Swapping side chains on a minibinder against bacteriohemerythrin

The starting design is a 67-residue minibinder whose two helices, joined by a loop, lie across a mostly helical face of bacteriohemerythrin from Comamonadaceae. All structures here, and the direction of every change in binding, are computed predictions that no measurement has confirmed.

Target sequence: MNTRLSQGHEAAENPLIWSDAFLLGYGPMDDTHREFVAVVSALIGSDDTRIAACFAEVEKHLRDHFSTEDRWMVETDFPPRDCHIDEHAAVLKSLEEVKERLVQGDFFTVRDFARELAKWFPGHADYLDSALSHWMSKLRTGGKPIVLRRKLSFDGSVIPETK

Starting binder: NEEEEEKEKIKLEEKLKKKEKKLKKATQKFIDNEGDEATKKLKKAAKERRESFFELIYFFLRIIRKR

A model of the two together, with the target as the first chain:
Amino acid sequence: MNTRLSQGHEAAENPLIWSDAFLLGYGPMDDTHREFVAVVSALIGSDDTRIAACFAEVEKHLRDHFSTEDRWMVETDFPPRDCHIDEHAAVLKSLEEVKERLVQGDFFTVRDFARELAKWFPGHADYLDSALSHWMSKLRTGGKPIVLRRKLSFDGSVIPETK
Amino acid sequence: NEEEEEKEKIKLEEKLKKKEKKLKKATQKFIDNEGDEATKKLKKAAKERRESFFELIYFFLRIIRKR
Repeated sequence: MNTRLSQGHEAAENPLIWSDAFLLGYGPMDDTHREFVAVVSALIGSDDTRIAACFAEVEKHLRDHFSTEDRWMVETDFPPRDCHIDEHAAVLKSLEEVKERLVQGDFFTVRDFARELAKWFPGHADYLDSALSHWMSKLRTGGKPIVLRRKLSFDGSVIPETK
Repeated sequence: NEEEEEKEKIKLEEKLKKKEKKLKKATQKFIDNEGDEATKKLKKAAKERRESFFELIYFFLRIIRKR
């Protein structure tokens, strides 16, 4: 496989395109990152009739994505968690401000925000999420993590492995 | 004017690139050795990059600042 990190390291004006260069090696995080690329790309490419629906998908994704990662960081006592959680909060704050512009019909601002999210993501993934991915992977191989790989059941139960 | 806006955009983008370089190094050091010093440096570099990034964001979204 060739190294196609240009989409992941230096954002261009083109939409964000998924490649294996985004894989960090922690499956639940990699799955979430695939969805990020899809929903943000759809918002960038949306027309005025679909932009509100596409924005709602981005908002839902970001809130689920960030809350899941924030939970992992707190539950595992990830040492640099505060800076990572703060970045998630800052992105959500900006999203709320842009949502008000969407309601006002300012679709240019909404698409500009989507492009800035696309530029933000490779650096966030490469530098913050990679540290978390490495941390979570070590816990899975060197300790007893809270079981995040439980079978999907809608009762929400977790079966922790005891040391 | 437009020339001054373009110069400010380039300045902010260059600042962001510098902060990203520092964050990249701090992240690798944390991955290599997860001590208190590496954690402290990662937190600082991440905060500085975040601040630089949001300066650029609000430059693009300057209409929002009028609220």

The binder's first helix rests against target Tyr127, Ala131 and the loop from Phe78 to Pro80. Its second runs from that target loop past Cys83, Glu87 and Trp120 to Glu116. Each trial alters the best design so far, and swaps always name binder positions.

Trial 1 makes F60K and I63T. Phe60 lies against target Glu116, while Ile63 has no lasting contact. Predicted binding is about the same, so neither swap is kept. Lys60 forms a salt bridge with target Glu116 but sits near the target's positive Lys119, so attraction and repulsion may cancel.

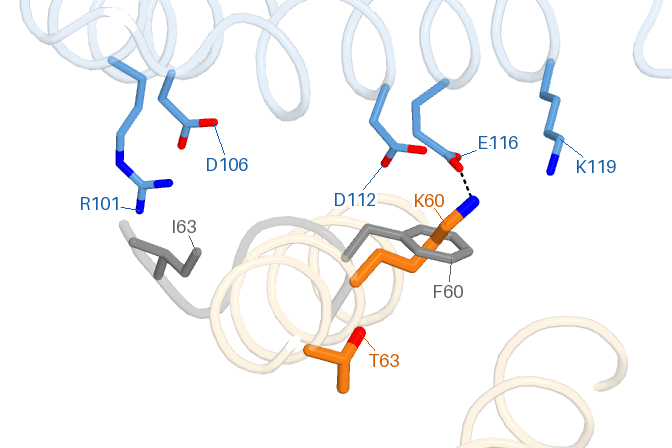
F60K and I63T near target Glu116 and Lys119, with old side chains gray, new ones orange and target residues blue. Only one of the repeated predictions is pictured each time, with dashes for its possible hydrogen bonds; only those that persist from model to model count as bonds in the text.

Trial 2 pairs L23E with L42V, replacing leucines that touch target Tyr127 and Pro80 respectively. The design comes out far behind in the prediction. No reliable pose emerges, so contacts cannot explain it, though adding a charge and shortening a side chain could both weaken nonpolar packing.

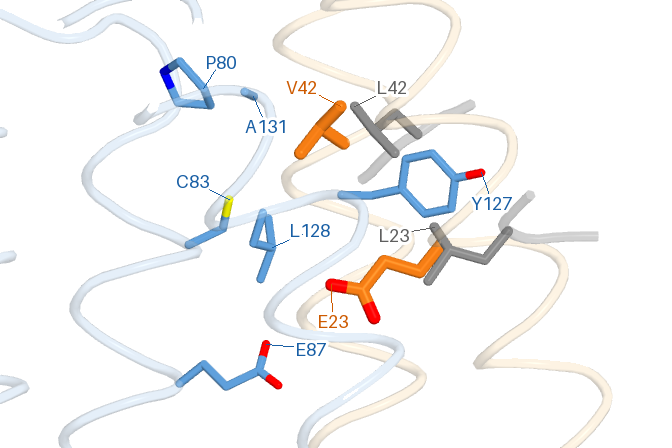
L23E and L42V with target Tyr127 and Pro80.

Trial 3 tries F54M and L61Q. Phe54 covers target Ala90 and Val91, and Leu61 grazes target Thr109. Predicted binding is weaker. Gln61 hydrogen bonds to target Glu116, but Met54 loses its hold and binder Arg50 loses its bond to the backbone of target Cys83. The new bond probably cannot repay those losses.

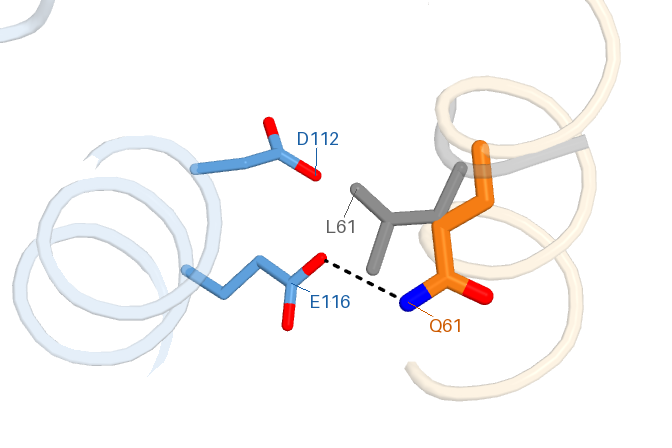
L61Q near target Asp112 and Glu116, with the old binder laid onto the new pose.

Trial 4 combines I31L and R62F. Ile31 touches target Ala131 and His134, while Arg62 has no steady partner. The design comes out ahead in the prediction, and both swaps are kept. Leu31 stays on target His134, and Phe62 lies against target Glu97 and Arg101. Binder Leu61 now meets target Asp112 and Phe113, and binder Arg65 pairs with that aspartate. Better seating of this helix end is a likely reason.

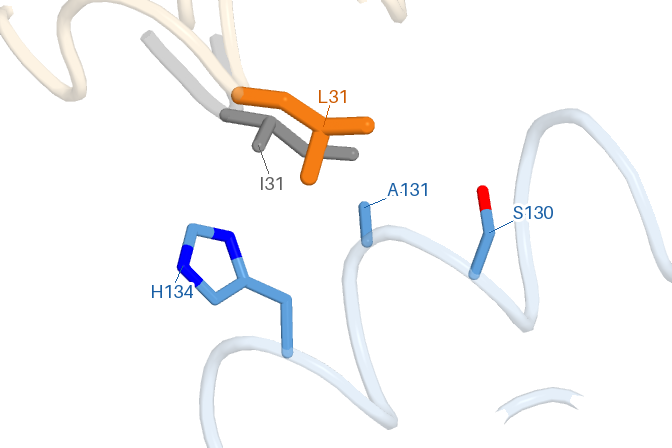
I31L beside target Ser130, Ala131 and His134.

Trial 5 makes K29N and F60R. Lys29 is free of the target, and Phe60 touches target Asp112 and Glu116. Predicted binding is stronger, and both swaps carry forward. Arg60 forms a salt bridge with target Glu116, close to Lys119, which binder Phe53 now touches, while binder Arg65 loses its bridge. The new charge pair may help, but lysine made it too without a gain, so it cannot be the whole explanation.

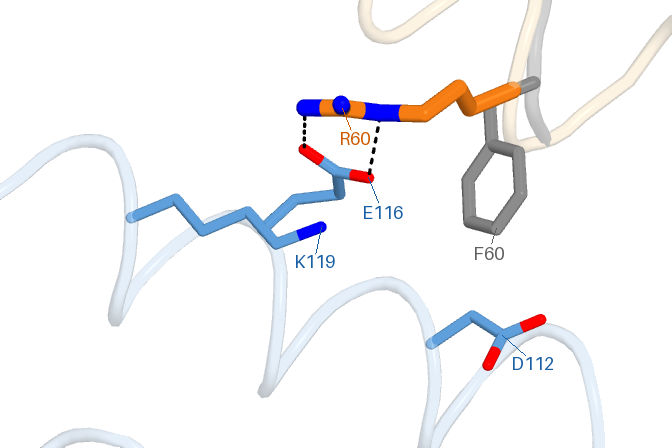
F60R with target Asp112, Glu116 and Lys119.

Trial 6 brings L31E, L42V and L61R. Leu31 touches target Ala131 and His134, Leu42 target Pro80, and Leu61 target Asp112, Phe113 and Glu116. This set falls behind in the prediction. Val42 keeps its contact, Glu31 hydrogen bonds to target Ser130 and Ala131, and Arg61 turns to target Ser94 and Glu97. These polar links may not offset the lost leucine packing and the cost of drawing charges out of water.

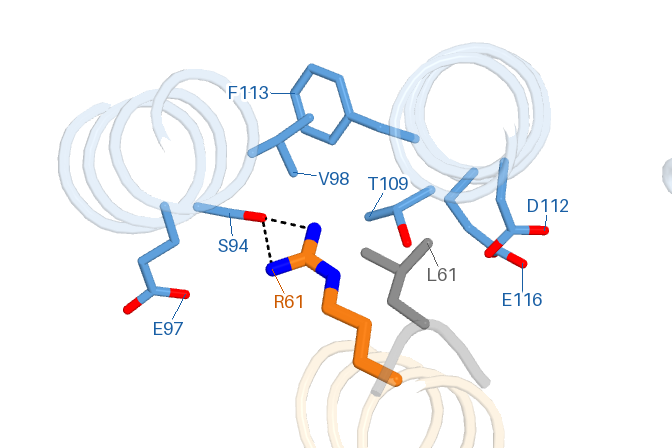
L61R among target Ser94, Glu97, Asp112, Phe113 and Glu116.

Trial 7 tries K24E and F30Y. Lys24 leans on target Tyr127, and Phe30 on target Phe78, Pro80 and Ala131. The prediction is essentially level, and neither swap stays. Glu24 keeps its contact and Tyr30 loses only target Phe78, suggesting some tolerance at both sites.

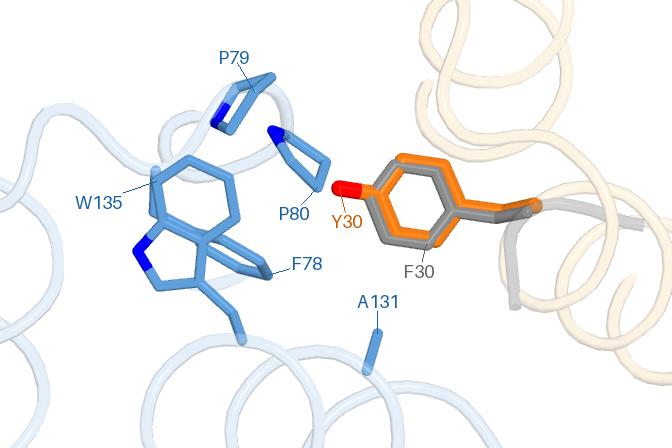
F30Y beside target Phe78, Pro80 and Ala131.

Trial 8 makes E34D, R50N and F62L. Glu34, in the binder's loop, bonds to target His134 and Lys138. Arg50 spans target Cys83, Asp86, Glu87 and Ala90, and Phe62 touches target Glu97 and Arg101. Predicted binding is much weaker. Asp34 keeps only the bridge to target Lys138, Asn50 reaches only target Glu87, and Leu62 disengages. All three side chains shrink, so lost reach is a plausible cause.

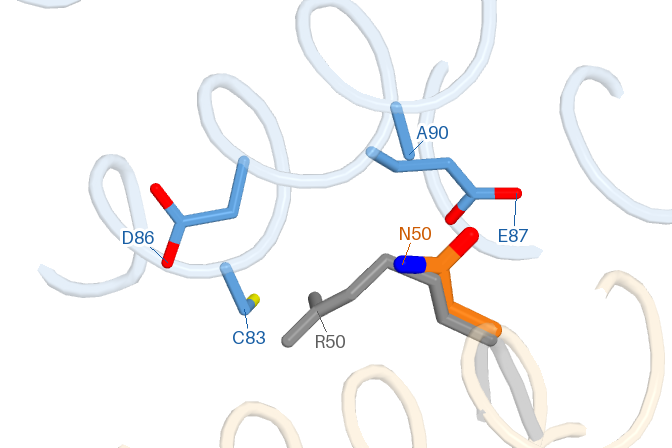
R50N with target Cys83, Asp86, Glu87 and Ala90.

Trial 9 combines E34A, A46Y and I57G. Glu34 holds target His134 and Lys138, Ala46 sits against target Cys83, and Ile57 against target Glu116. The result lands far behind in the prediction. Ala34 lets go, Gly57 hardly reaches the target, and although Tyr46 hydrogen bonds to target Cys83 and Glu87, the binder shifts. The large ring may force that move, and glycine may also destabilize the helix.

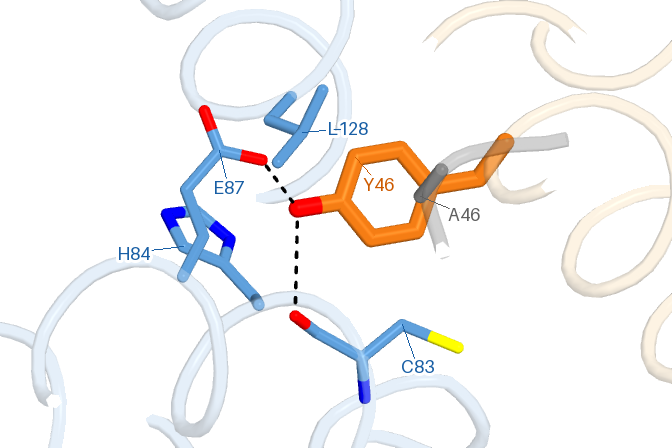
A46Y near target Cys83, Glu87 and Leu128.

Trial 10 pairs E34Q with F54M. Glu34 links to target His134 and Lys138, and Phe54 covers target Ala90 and Val91. Predicted binding weakens. Gln34 keeps the histidine bond but loses the salt bridge, while Met54 retains both neighbors. The missing charge, the missing ring or both could be responsible.

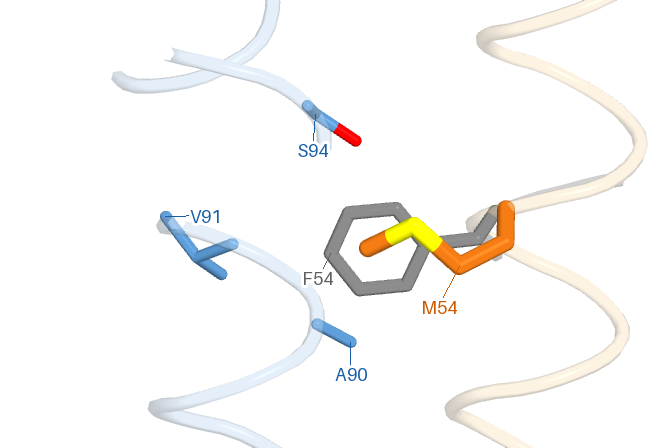
F54M beside target Ala90, Val91 and Ser94.

Trial 11 makes E34D and R60F. Glu34 bonds to target His134 and Lys138, and Arg60 pairs with target Glu116. The design comes out behind in the prediction. Asp34 loses the histidine bond, and Phe60 trades a salt bridge for contact with target Asp112 and Glu116. Either loss may matter, even though binder Arg65 regains its bridge.

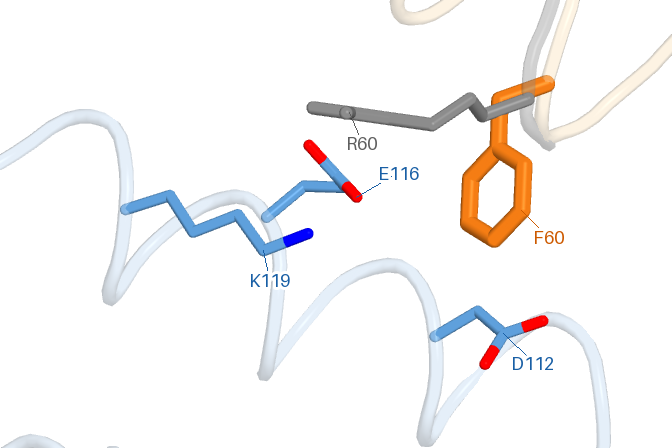
R60F near target Asp112, Glu116 and Lys119.

Trial 12 tries R50Y and F53H. Arg50 bonds to the backbone of target Cys83 and lies along Asp86, Glu87 and Ala90, while Phe53 touches target Lys119 and Trp120. Predicted binding is far weaker. Tyr50 keeps only target Glu87 and Ala90, and His53 only target Trp120. The acidic patch probably prefers arginine, and histidine offers less nonpolar surface than phenylalanine.

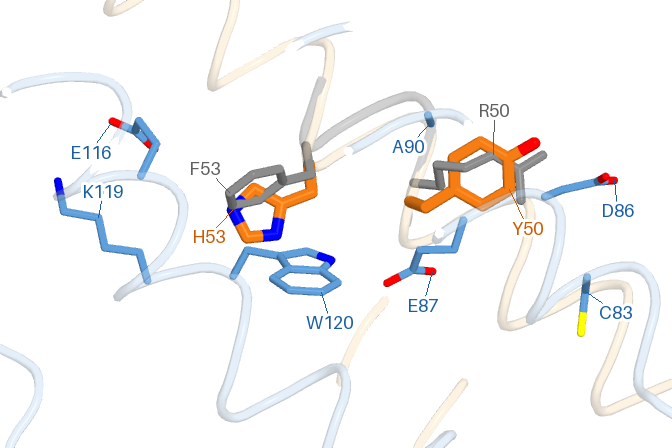
R50Y and F53H with target Cys83, Glu87, Lys119 and Trp120.

Trial 13 brings K17R, F30H and A46T. Lys17 has no steady partner, Phe30 nestles against target Phe78, Pro80 and Ala131, and Ala46 meets target Cys83. The prediction puts this far behind. With no trustworthy pose the cause is uncertain, but a polar ring at 30 or a branched side chain at 46 could disrupt close packing.

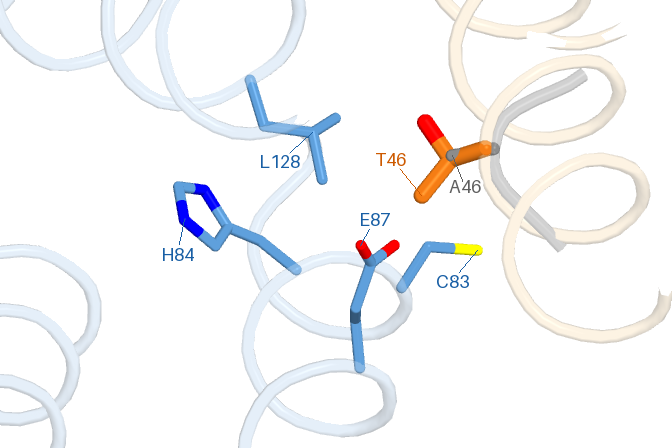
A46T beside target Cys83, His84, Glu87 and Leu128.

Trial 14 makes N29K and R60I. Asn29 is off the interface, and Arg60 bridges to target Glu116. Predicted binding hardly changes, and the best design so far stands. Lys29 stays free and Ile60 only brushes that glutamate, which suggests the bridge is dispensable.

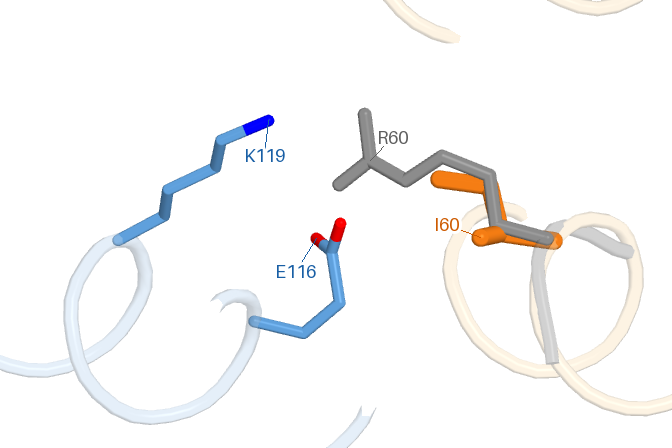
R60I with target Glu116 and Lys119.

Trial 15 combines L42F and F62H. Leu42 touches only target Pro80, and Phe62 touches target Glu97 and Arg101. The design comes out about even in the prediction and is not kept. Phe42 adds target Cys83, Tyr127, Leu128 and Ala131, while His62 loses contact, so a gain may be masking a loss.

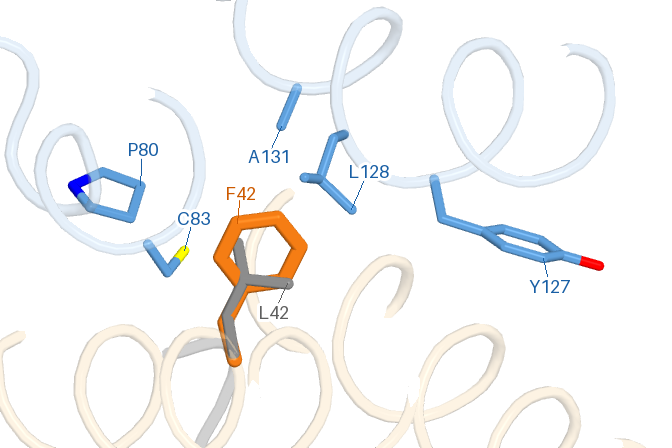
L42F among target Pro80, Cys83, Tyr127, Leu128 and Ala131.

Trial 16 tries L42Y, I57M and K66A. Leu42 rests on target Pro80 and Ile57 on target Glu116, while Lys66 skims target Asp112. Predicted binding is stronger, and all three are kept. Tyr42 touches target Pro80 and Cys83 and hydrogen bonds to the backbone of target Tyr127. Met57 keeps its partner, and Ala66 has none. A ring that both fills space and anchors its hydroxyl is an appealing explanation, but no swap is isolated.

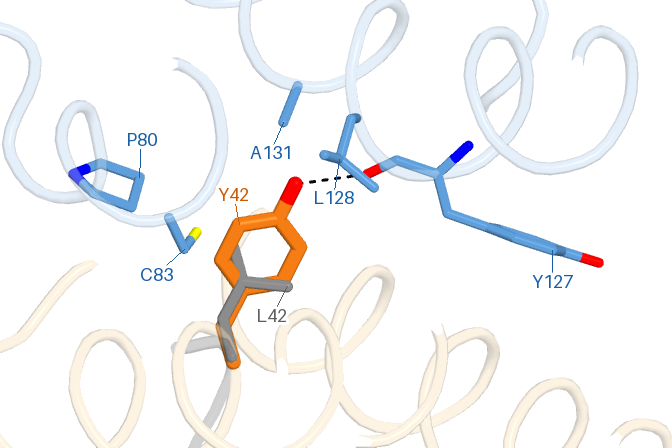
L42Y near target Pro80, Cys83 and Tyr127, with the old binder laid onto the new pose.

Trial 17 makes L23P and Y42F. Leu23 leans on target Tyr127, and Tyr42 bonds to that residue's backbone. The design drops far behind in the prediction. Pro23 keeps its contact and Phe42 packs broadly without the hydrogen bond, while binder Arg49 loses its bond to target Trp120. Proline may distort the first helix, so the missing hydroxyl cannot take all the blame.

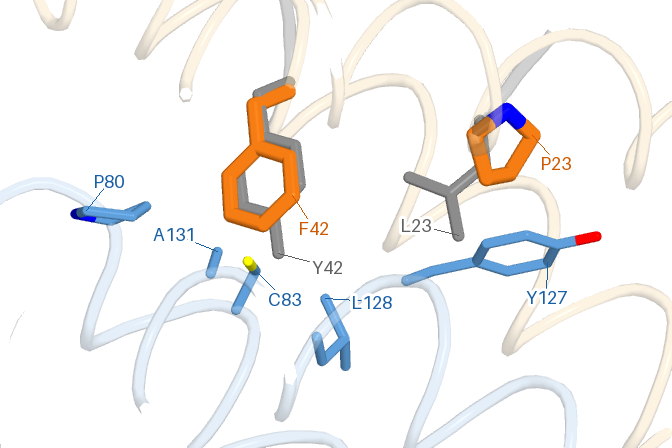
Y42F and L23P with target Pro80, Cys83 and Tyr127.

Trial 18 pairs R60I with R65E. Arg60 bridges to target Glu116, and Arg65 has no lasting contact. Predicted binding is about unchanged, and neither swap is adopted. Ile60 scarcely meets the target and Glu65 sits near the like charge of target Asp112, so charge at these positions seems to matter little.

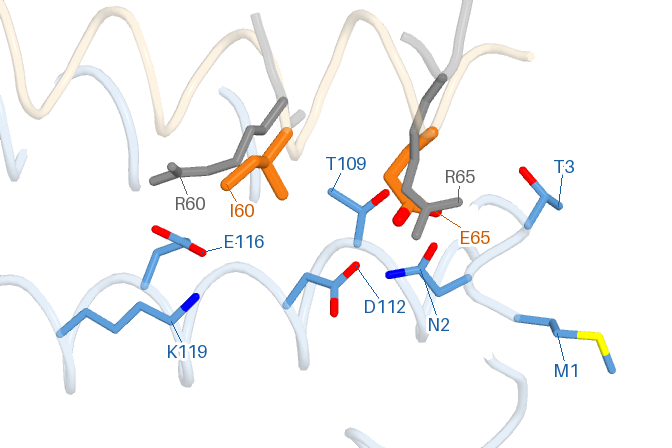
R65E and R60I near target Asp112, Glu116 and Lys119.

The best design overall comes from trial 16. It carries K29N, I31L, L42Y, I57M, F60R, R62F and K66A, has a confidently modelled interface, and comes out far ahead of the start in the prediction.

Final binder: NEEEEEKEKIKLEEKLKKKEKKLKKATQNFLDNEGDEATKKYKKAAKERRESFFELMYFRLFIIRAR

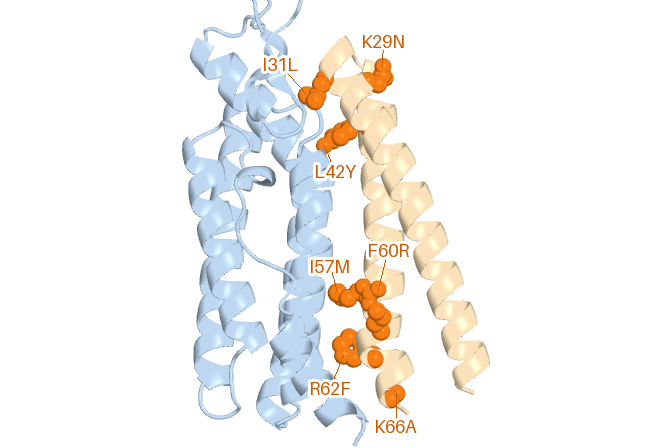
The final complex, with the target pale blue, the binder pale orange and side chains that differ from the start as orange spheres.

On the binder's first helix, the predictions favor nonpolar packing: Leu23 against target Tyr127, phenylalanine or tyrosine at 30 by target Pro80, and Leu31 by target His134. In the loop they favor Glu34, within reach of target Lys138. On the second helix they favor Tyr42 reaching the backbone of target Tyr127, a small Ala46 against target Cys83, and Arg49 and Arg50 around target Glu87, though binder Arg49 is never swapped. Binder Phe53 and Phe54 cover target Trp120, Ala90 and Val91, and binder Met57, Leu61 and Phe62 extend the packing toward target Glu116, Phe113 and Arg101. Binder positions 24, 29, 60 and 65 look more forgiving.

Because the swaps come in groups, these preferences are inferences. With that caveat, the predictions favor avoiding proline or glycine within the helices, bulk at 46, shorter or uncharged side chains at 34 and 50, and polar replacements for well-seated leucines, even when those add hydrogen bonds.